Student: How does a binder grip a surface where arginines and lysines crowd around hydrophobic side chains, with acidic groups nearby? That is the problem at this site on holo-[acyl-carrier-protein] synthase from the Terrabacteria group.

The target sequence is: MIIGVGVDIVEITRIAKILAGRGDKFLQRIFTGKELEVMPLKPATVAGRFAAKEAVVKALGVGIGLISWQEIEIIKDKLGKPKVKLTGKALKRAKVLGIAKIHLSISHSKTQAVAYVIGEG

The starting 84-residue minibinder is: DEEEKFQKLAKLLSNLSVDDGEEFYKKLSGKGLLSQFIIEAFYMAVIFYKQGKTVQADDLVDFLMVEMNDKQYEIAVKFAEKKN

Predicted starting complex, target first:
Amino acid sequence: MIIGVGVDIVEITRIAKILAGRGDKFLQRIFTGKELEVMPLKPATVAGRFAAKEAVVKALGVGIGLISWQEIEIIKDKLGKPKVKLTGKALKRAKVLGIAKIHLSISHSKTQAVAYVIGEG
Amino acid sequence: DEEEKFQKLAKLLSNLSVDDGEEFYKKLSGKGLLSQFIIEAFYMAVIFYKQGKTVQADDLVDFLMVEMNDKQYEIAVKFAEKKN
């Protein structure tokens, strides 16, 4: 049963500007150490992963700021498919909603990254 | 540069009262100038700064930096500047 849905779009040029000006601080606030170890730091990739975190927040129906971005970890599996791992308050919210699986798809154009999330019970 | 814009916005938000944050929320909601997510993040950042939760507030300022274009940034800054 579909319990939550989220979609988000992030401008790649905004990410590019942030990476050029305050990239290290931004990346360390948003992404886990594990994500940073394996994630290409290209603006399109970073934009897609940030959009994915926003889409998860929307699918959980939780107010912005009530969970940390690092509680939503996105790592590719062995087949190269992005998978969502929740911890902390994000995991607790998913359990309250009865969400057992989170499906994620990320795509981008030249200018925008989009992420789509389904929370399934 | 982006670091200066971050520091300016963070400083301005840290000086707002909770009532100022509520006013921002009420005045900007439904106007089409800022997304609801931006408006909520602004308000929550003000609340977190007043609670001494600086890390959580700064996380939201970074979110705002991603989501706001230059025009939207100026809207938020001008509102906060008027209150101080």

Tutor: It has to cover nonpolar surface without burying unpaired charges. The structures and binding effects here are all predictions, so experiments might tell a different story. Each round is compared with the template, the best design so far.

Student: What do p.Phe6Asp and p.Phe63Leu do to the starting binder?

Tutor: Together they rank far lower. In the template, Phe6 on helix 1 lies against target Arg22, while Phe63 on helix 4 nestles among target Phe50, Glu54, Ile64 and Trp69. The variant has no reliable placement, and this round cannot separate the two changes.

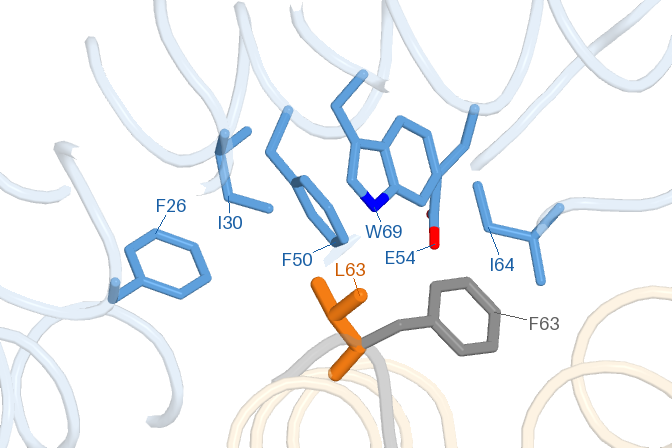
The p.Phe63Leu change, with the old side chain gray, the new one orange, and target residues including Phe50, Ile64 and Trp69 blue. Only one of the repeated predictions is pictured each time, with dashes for its possible hydrogen bonds; the discussion ignores those that don't recur across predictions.

Student: And p.Phe63Arg alone?

Tutor: It is strongly disfavored by the calculation. Its binding geometry is uncertain, but a charged group probably suits the ring's largely hydrophobic surroundings poorly.

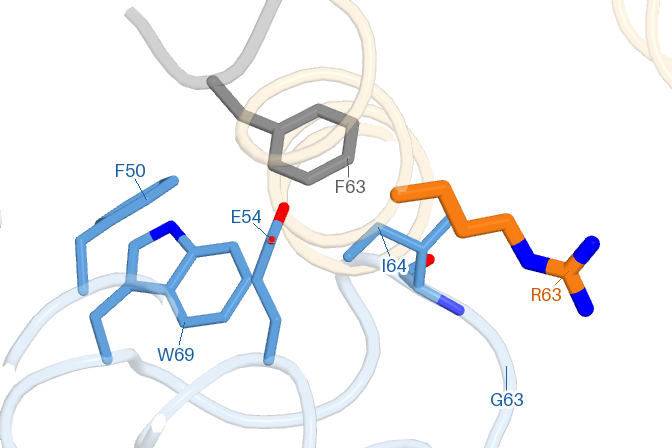
The p.Phe63Arg variant overlaid on the template pose, near target Phe50, Glu54 and Trp69.

Student: What about p.Asp62Glu?

Tutor: It underperforms badly in silico. Binder Asp62 forms salt bridges with target Arg22 and Arg29 and rests against Phe26. Glutamate keeps the charge but yields no dependable pose, suggesting that this spot has little room for an extra methylene.

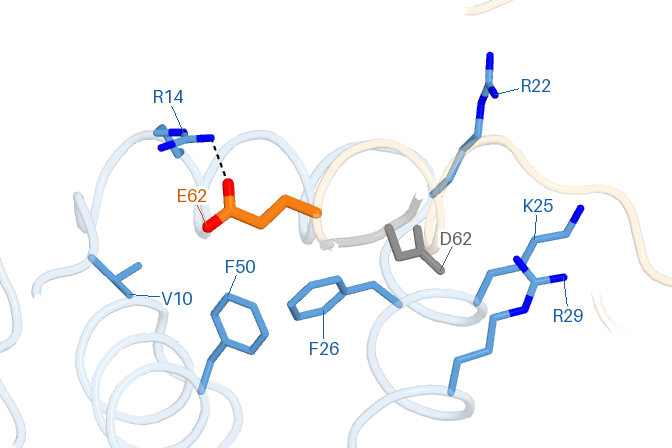
The p.Asp62Glu change beside target Arg22, Phe26 and Arg29.

Student: How does p.Phe63Ile fare?

Tutor: It ranks far lower, with no trustworthy arrangement of the complex. Hydrophobicity alone seems insufficient: isoleucine branches close to the backbone and may fit poorly where the ring meets target Phe50 and Trp69.

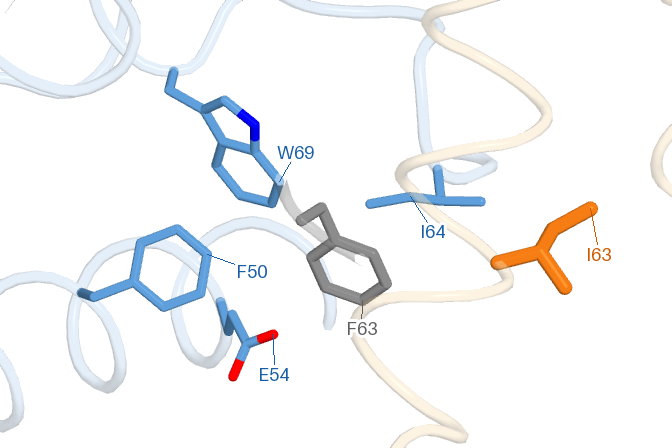
The p.Phe63Ile variant overlaid on the template pose, near target Phe50, Ile64 and Trp69.

Student: What happens with p.Asp58Glu?

Tutor: It is predicted to stabilize the complex and becomes the template. Either acid at this helix 4 position pairs with target Arg29, although only aspartate also packs against it. Glutamate's longer reach may allow a more comfortable salt bridge.

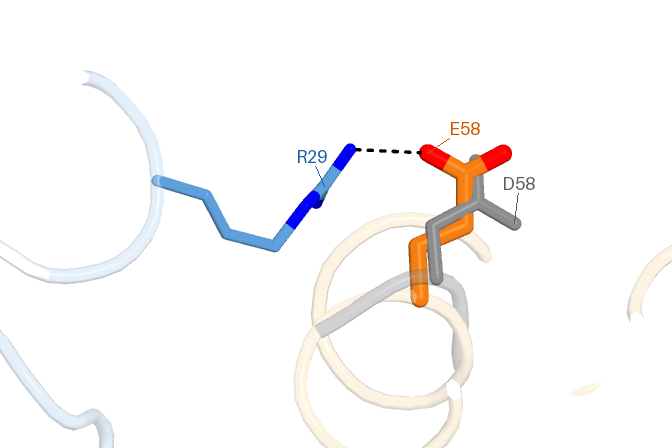
The p.Asp58Glu change beside target Arg29.

Student: And p.Glu3Asp with p.Glu67Arg?

Tutor: The pair outperforms the template in silico, and both carry forward. On helix 1, Asp3 keeps glutamate's packing and salt bridges with target Arg22 and Lys25. On helix 4, Glu67 faces two target acids, Asp8 and Glu54, whereas Arg67 pairs with Asp8 and hydrogen-bonds to the target's Ile9 backbone, though it approaches target Lys58.

Elsewhere, binder Met44 replaces Ala41 against target Ile64, binder Asp59 loses a backbone hydrogen bond with target Trp69, and binder Phe63 leaves target Phe50. Turning repulsion into attraction at position 67 is a plausible explanation, but neither change is tested alone.

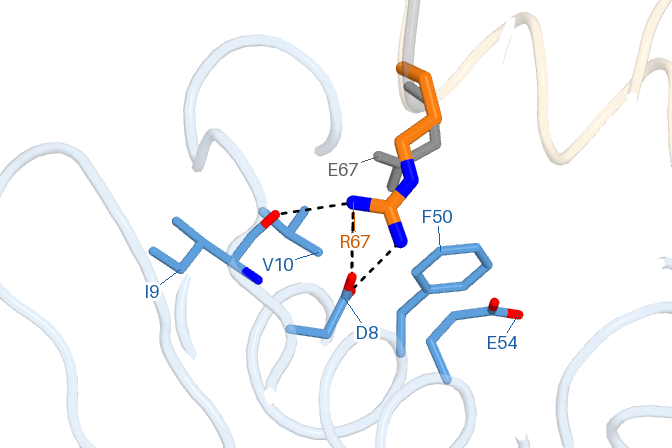
The p.Glu67Arg change near target Asp8, Ile9 and Glu54.

Student: What does p.Phe6Val do?

Tutor: It ranks far lower. Valine still touches target Arg22, so the contacts alone don't explain the drop. A flat ring may cover arginine's guanidinium group better than a small branched side chain can.

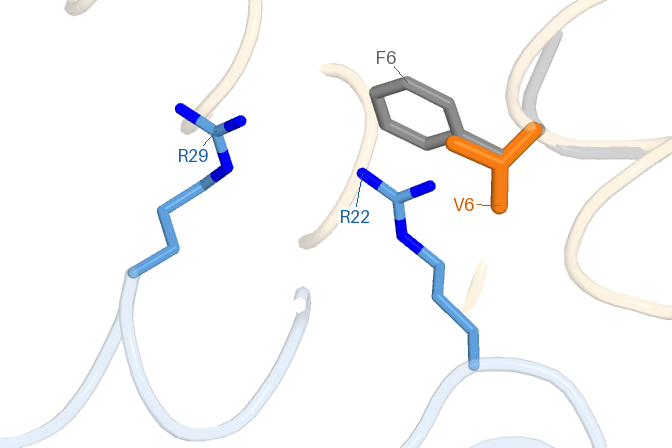
The p.Phe6Val change near target Arg22 and Arg29.

Student: And p.Phe6Ile?

Tutor: The calculation strongly disfavors it, and its position on the target is unresolved. A little more aliphatic bulk apparently cannot replace the ring against target Arg22.

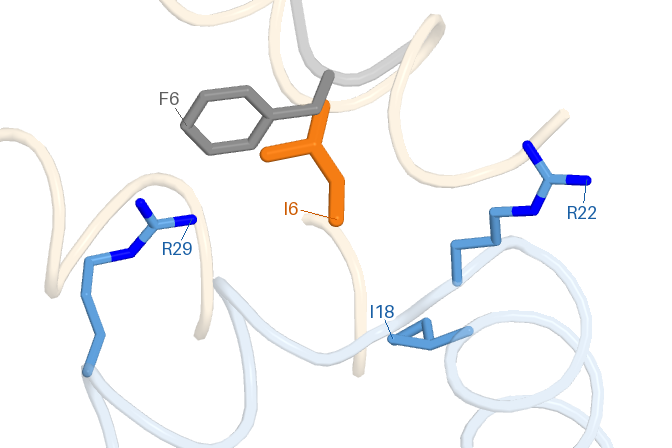
The p.Phe6Ile change near target Ile18, Arg22 and Arg29.

Student: How about p.Phe6Glu?

Tutor: It is predicted to destabilize the complex greatly. An acid could in principle pair with target Arg22, but no convincing pose emerges. That fits a preference for an aromatic face, perhaps through a cation–π interaction.

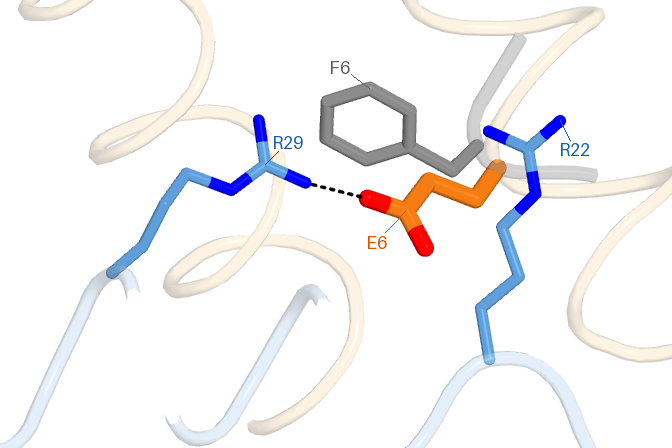
The p.Phe6Glu change near target Arg22 and Arg29.

Student: What comes of p.Asp62Ala with p.Val66Ser?

Tutor: They underperform by a wide margin in silico. Alanine cannot make Asp62's two salt bridges, and serine puts a hydroxyl where Val66, a helical turn away, meets target Ile15, Ile18, Phe26 and Phe50. Either loss could matter, and the variant's own contacts are uncertain.

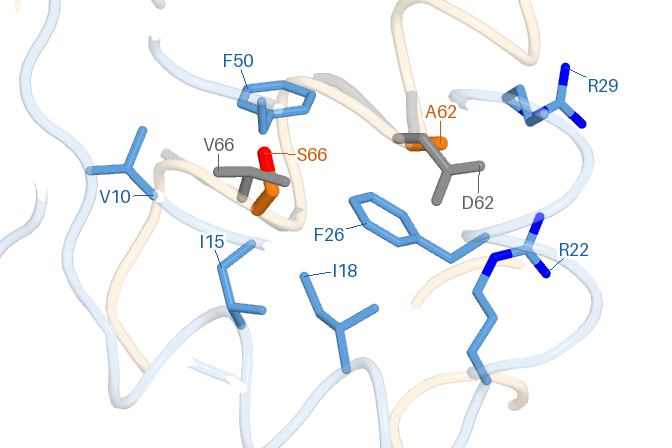
The p.Asp62Ala and p.Val66Ser variant overlaid on the template pose, near target Ile18, Arg22, Phe26 and Arg29.

Student: And p.Leu60Tyr?

Tutor: It ranks lower. Leu60 on helix 4 sits against the target loop at Ile64 and Gly65. Tyrosine only grazes that loop, and binder Met44 loses contact with target Ile64, so the larger ring may disturb the local fit.

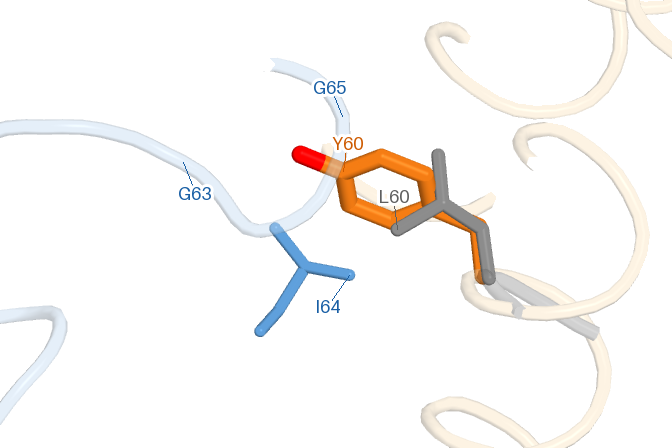
The p.Leu60Tyr change beside target Gly63, Ile64 and Gly65.

Student: What about p.Glu2Asp with p.Phe63Leu?

Tutor: They rank about level with the template, which stays. On helix 1, Asp2 preserves the salt bridge to target Arg14 and the packing against Lys17 and Ile18. Leu63 keeps target Trp69 and trades Glu54 and Ile64 for Phe50, while binder Phe37 loses target Lys58. Leucine is therefore tolerated in this setting, which casts suspicion on p.Phe6Asp in the first round, although the templates differ.

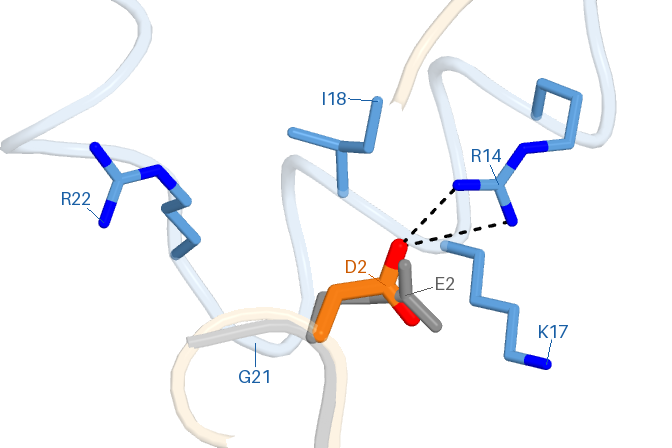
The p.Glu2Asp change near target Arg14, Lys17 and Ile18.

Student: How does p.Phe37Glu fare?

Tutor: It is favored by the calculation and joins the template. Phe37 on helix 3 leans on target Lys58, whereas glutamate forms a salt bridge with it. That attraction seems to outweigh having target Asp8 nearby.

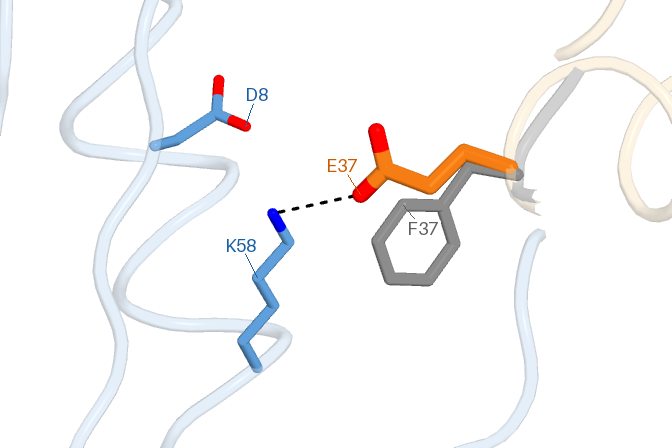
The p.Phe37Glu change near target Asp8 and Lys58.

Student: What does p.Phe6Ile do on this template?

Tutor: It again ranks far lower. Ile6 holds neither target Arg22 nor any other steady partner. Salt bridges from binder Asp3 to target Lys25 and from binder Asp59 to target Arg29 also vanish, suggesting that the ring helps position the surrounding charged groups.

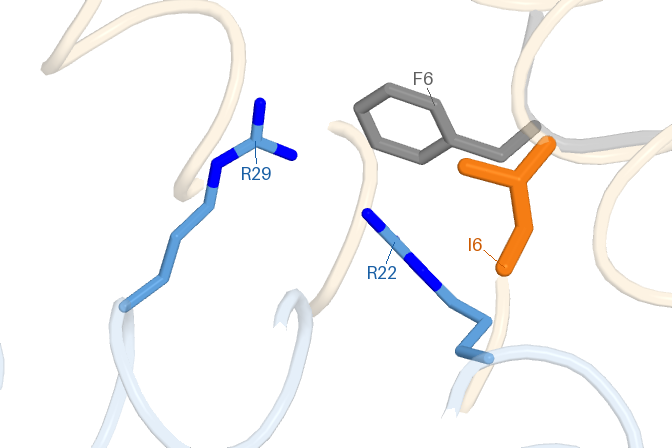
The p.Phe6Ile change beside target Arg22 and Arg29.

Student: And p.Asp1Ser?

Tutor: The ranking is essentially unchanged, so the template stays. Asp1, at the binder's tip, only brushes target Gly21, and serine makes no lasting contact, so there is probably little at stake.

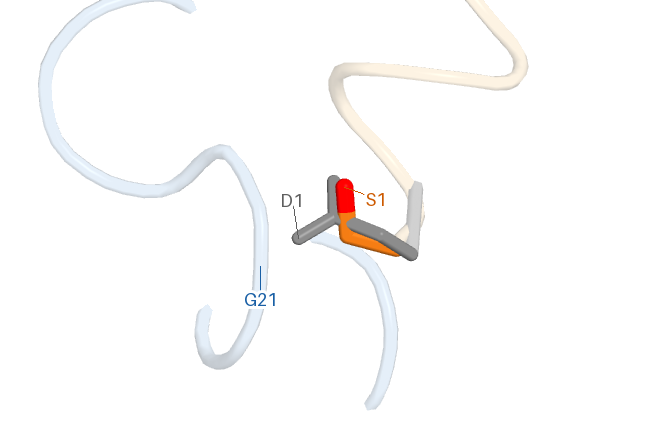
The p.Asp1Ser change near target Gly21.

Student: What about p.Gln7Lys?

Tutor: It comes out about even in silico and is not kept. Gln7 on helix 1 skims target Arg22 and Lys25. Lysine brings a like charge near Lys25, but water may screen the repulsion at this edge.

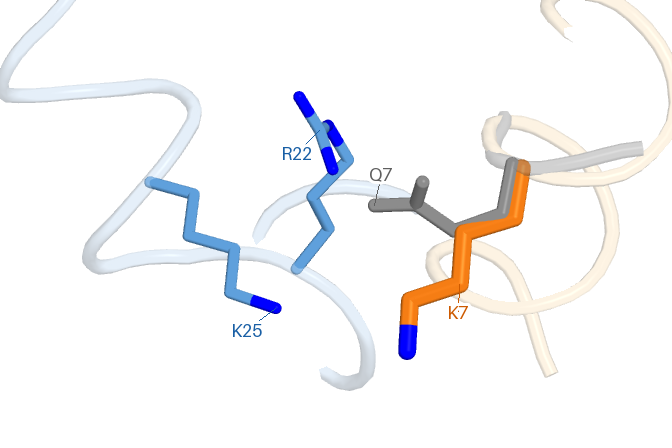
The p.Gln7Lys change near target Arg22 and Lys25.

Student: And p.Glu2Tyr with p.Glu58Asp?

Tutor: The pair is heavily disfavored by the calculation. Tyr2 gives up the salt bridge to target Arg14 and the contact with Lys17, lying against target Ile18 and Phe26 with a backbone-to-backbone hydrogen bond to Gly21. Asp58 fails to hold target Arg29.

Binder Asp3 and Phe6 both lose target Arg22, with Phe6 moving onto Arg29. New contacts from binder Gln56 to target Gly65 and binder Asp59 to target Trp69 evidently don't compensate. Aspartate at 58 already ranks below glutamate in an earlier round, but each change's share here is unknown.

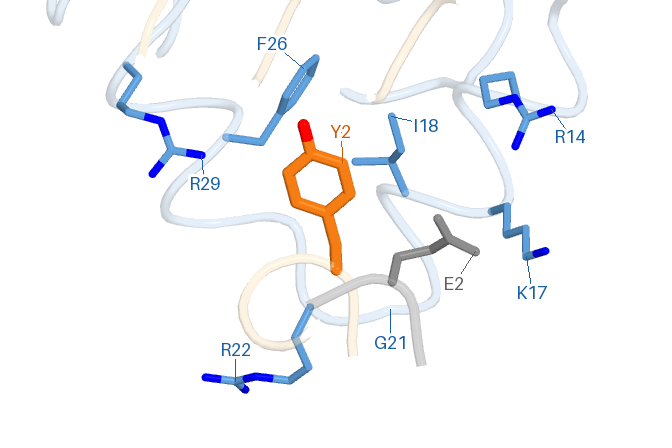
The p.Glu2Tyr change near target Arg14, Ile18, Gly21 and Phe26.

Student: Which design ranks highest overall?

Tutor: The one carrying p.Glu3Asp, p.Phe37Glu, p.Asp58Glu and p.Glu67Arg. It far outperforms the start in silico, and its interface is predicted with confidence.

Its sequence is: DEDEKFQKLAKLLSNLSVDDGEEFYKKLSGKGLLSQEIIEAFYMAVIFYKQGKTVQAEDLVDFLMVRMNDKQYEIAVKFAEKKN

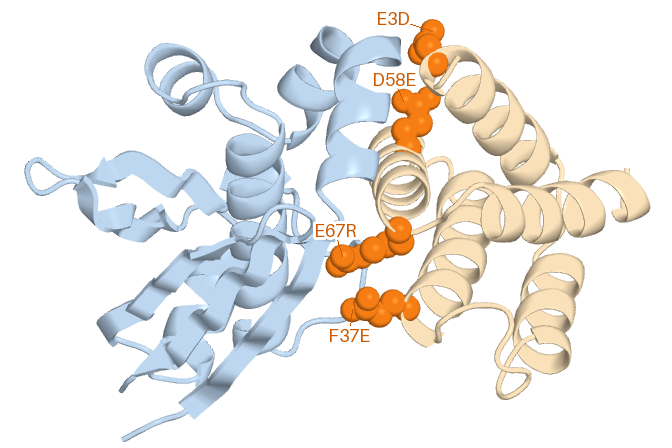
The whole final complex, with the target pale blue, the binder pale orange, and side chains that differ from the start as orange spheres.

Student: So what does this target want from a binder?

Tutor: The predictions favor a hydrophobic center on helix 4, bordered by matched charges. Binder position 63 suits phenylalanine, with leucine tolerated in one pairing. Leu60 fits the target's Ile64 loop, and Val66 covers the patch around target Phe26, though its contribution is never isolated. On helix 1, Phe6 against target Arg22 is preferred over every replacement tried.

Acids are favored opposite the target's basic residues, and length matters: aspartate at 62 for Arg22 and Arg29, glutamate at 58 for Arg29, and glutamate at 37 for Lys58. Acids at binder positions 2 and 3 meet target Arg14, Arg22 and Lys25, while the best design answers target Asp8 with Arg67.

The calculations argue against aliphatic or acidic replacements at binder position 6, arginine or isoleucine at 63, tyrosine at 60, a longer acid at 62, and removing Asp62 and Val66 together.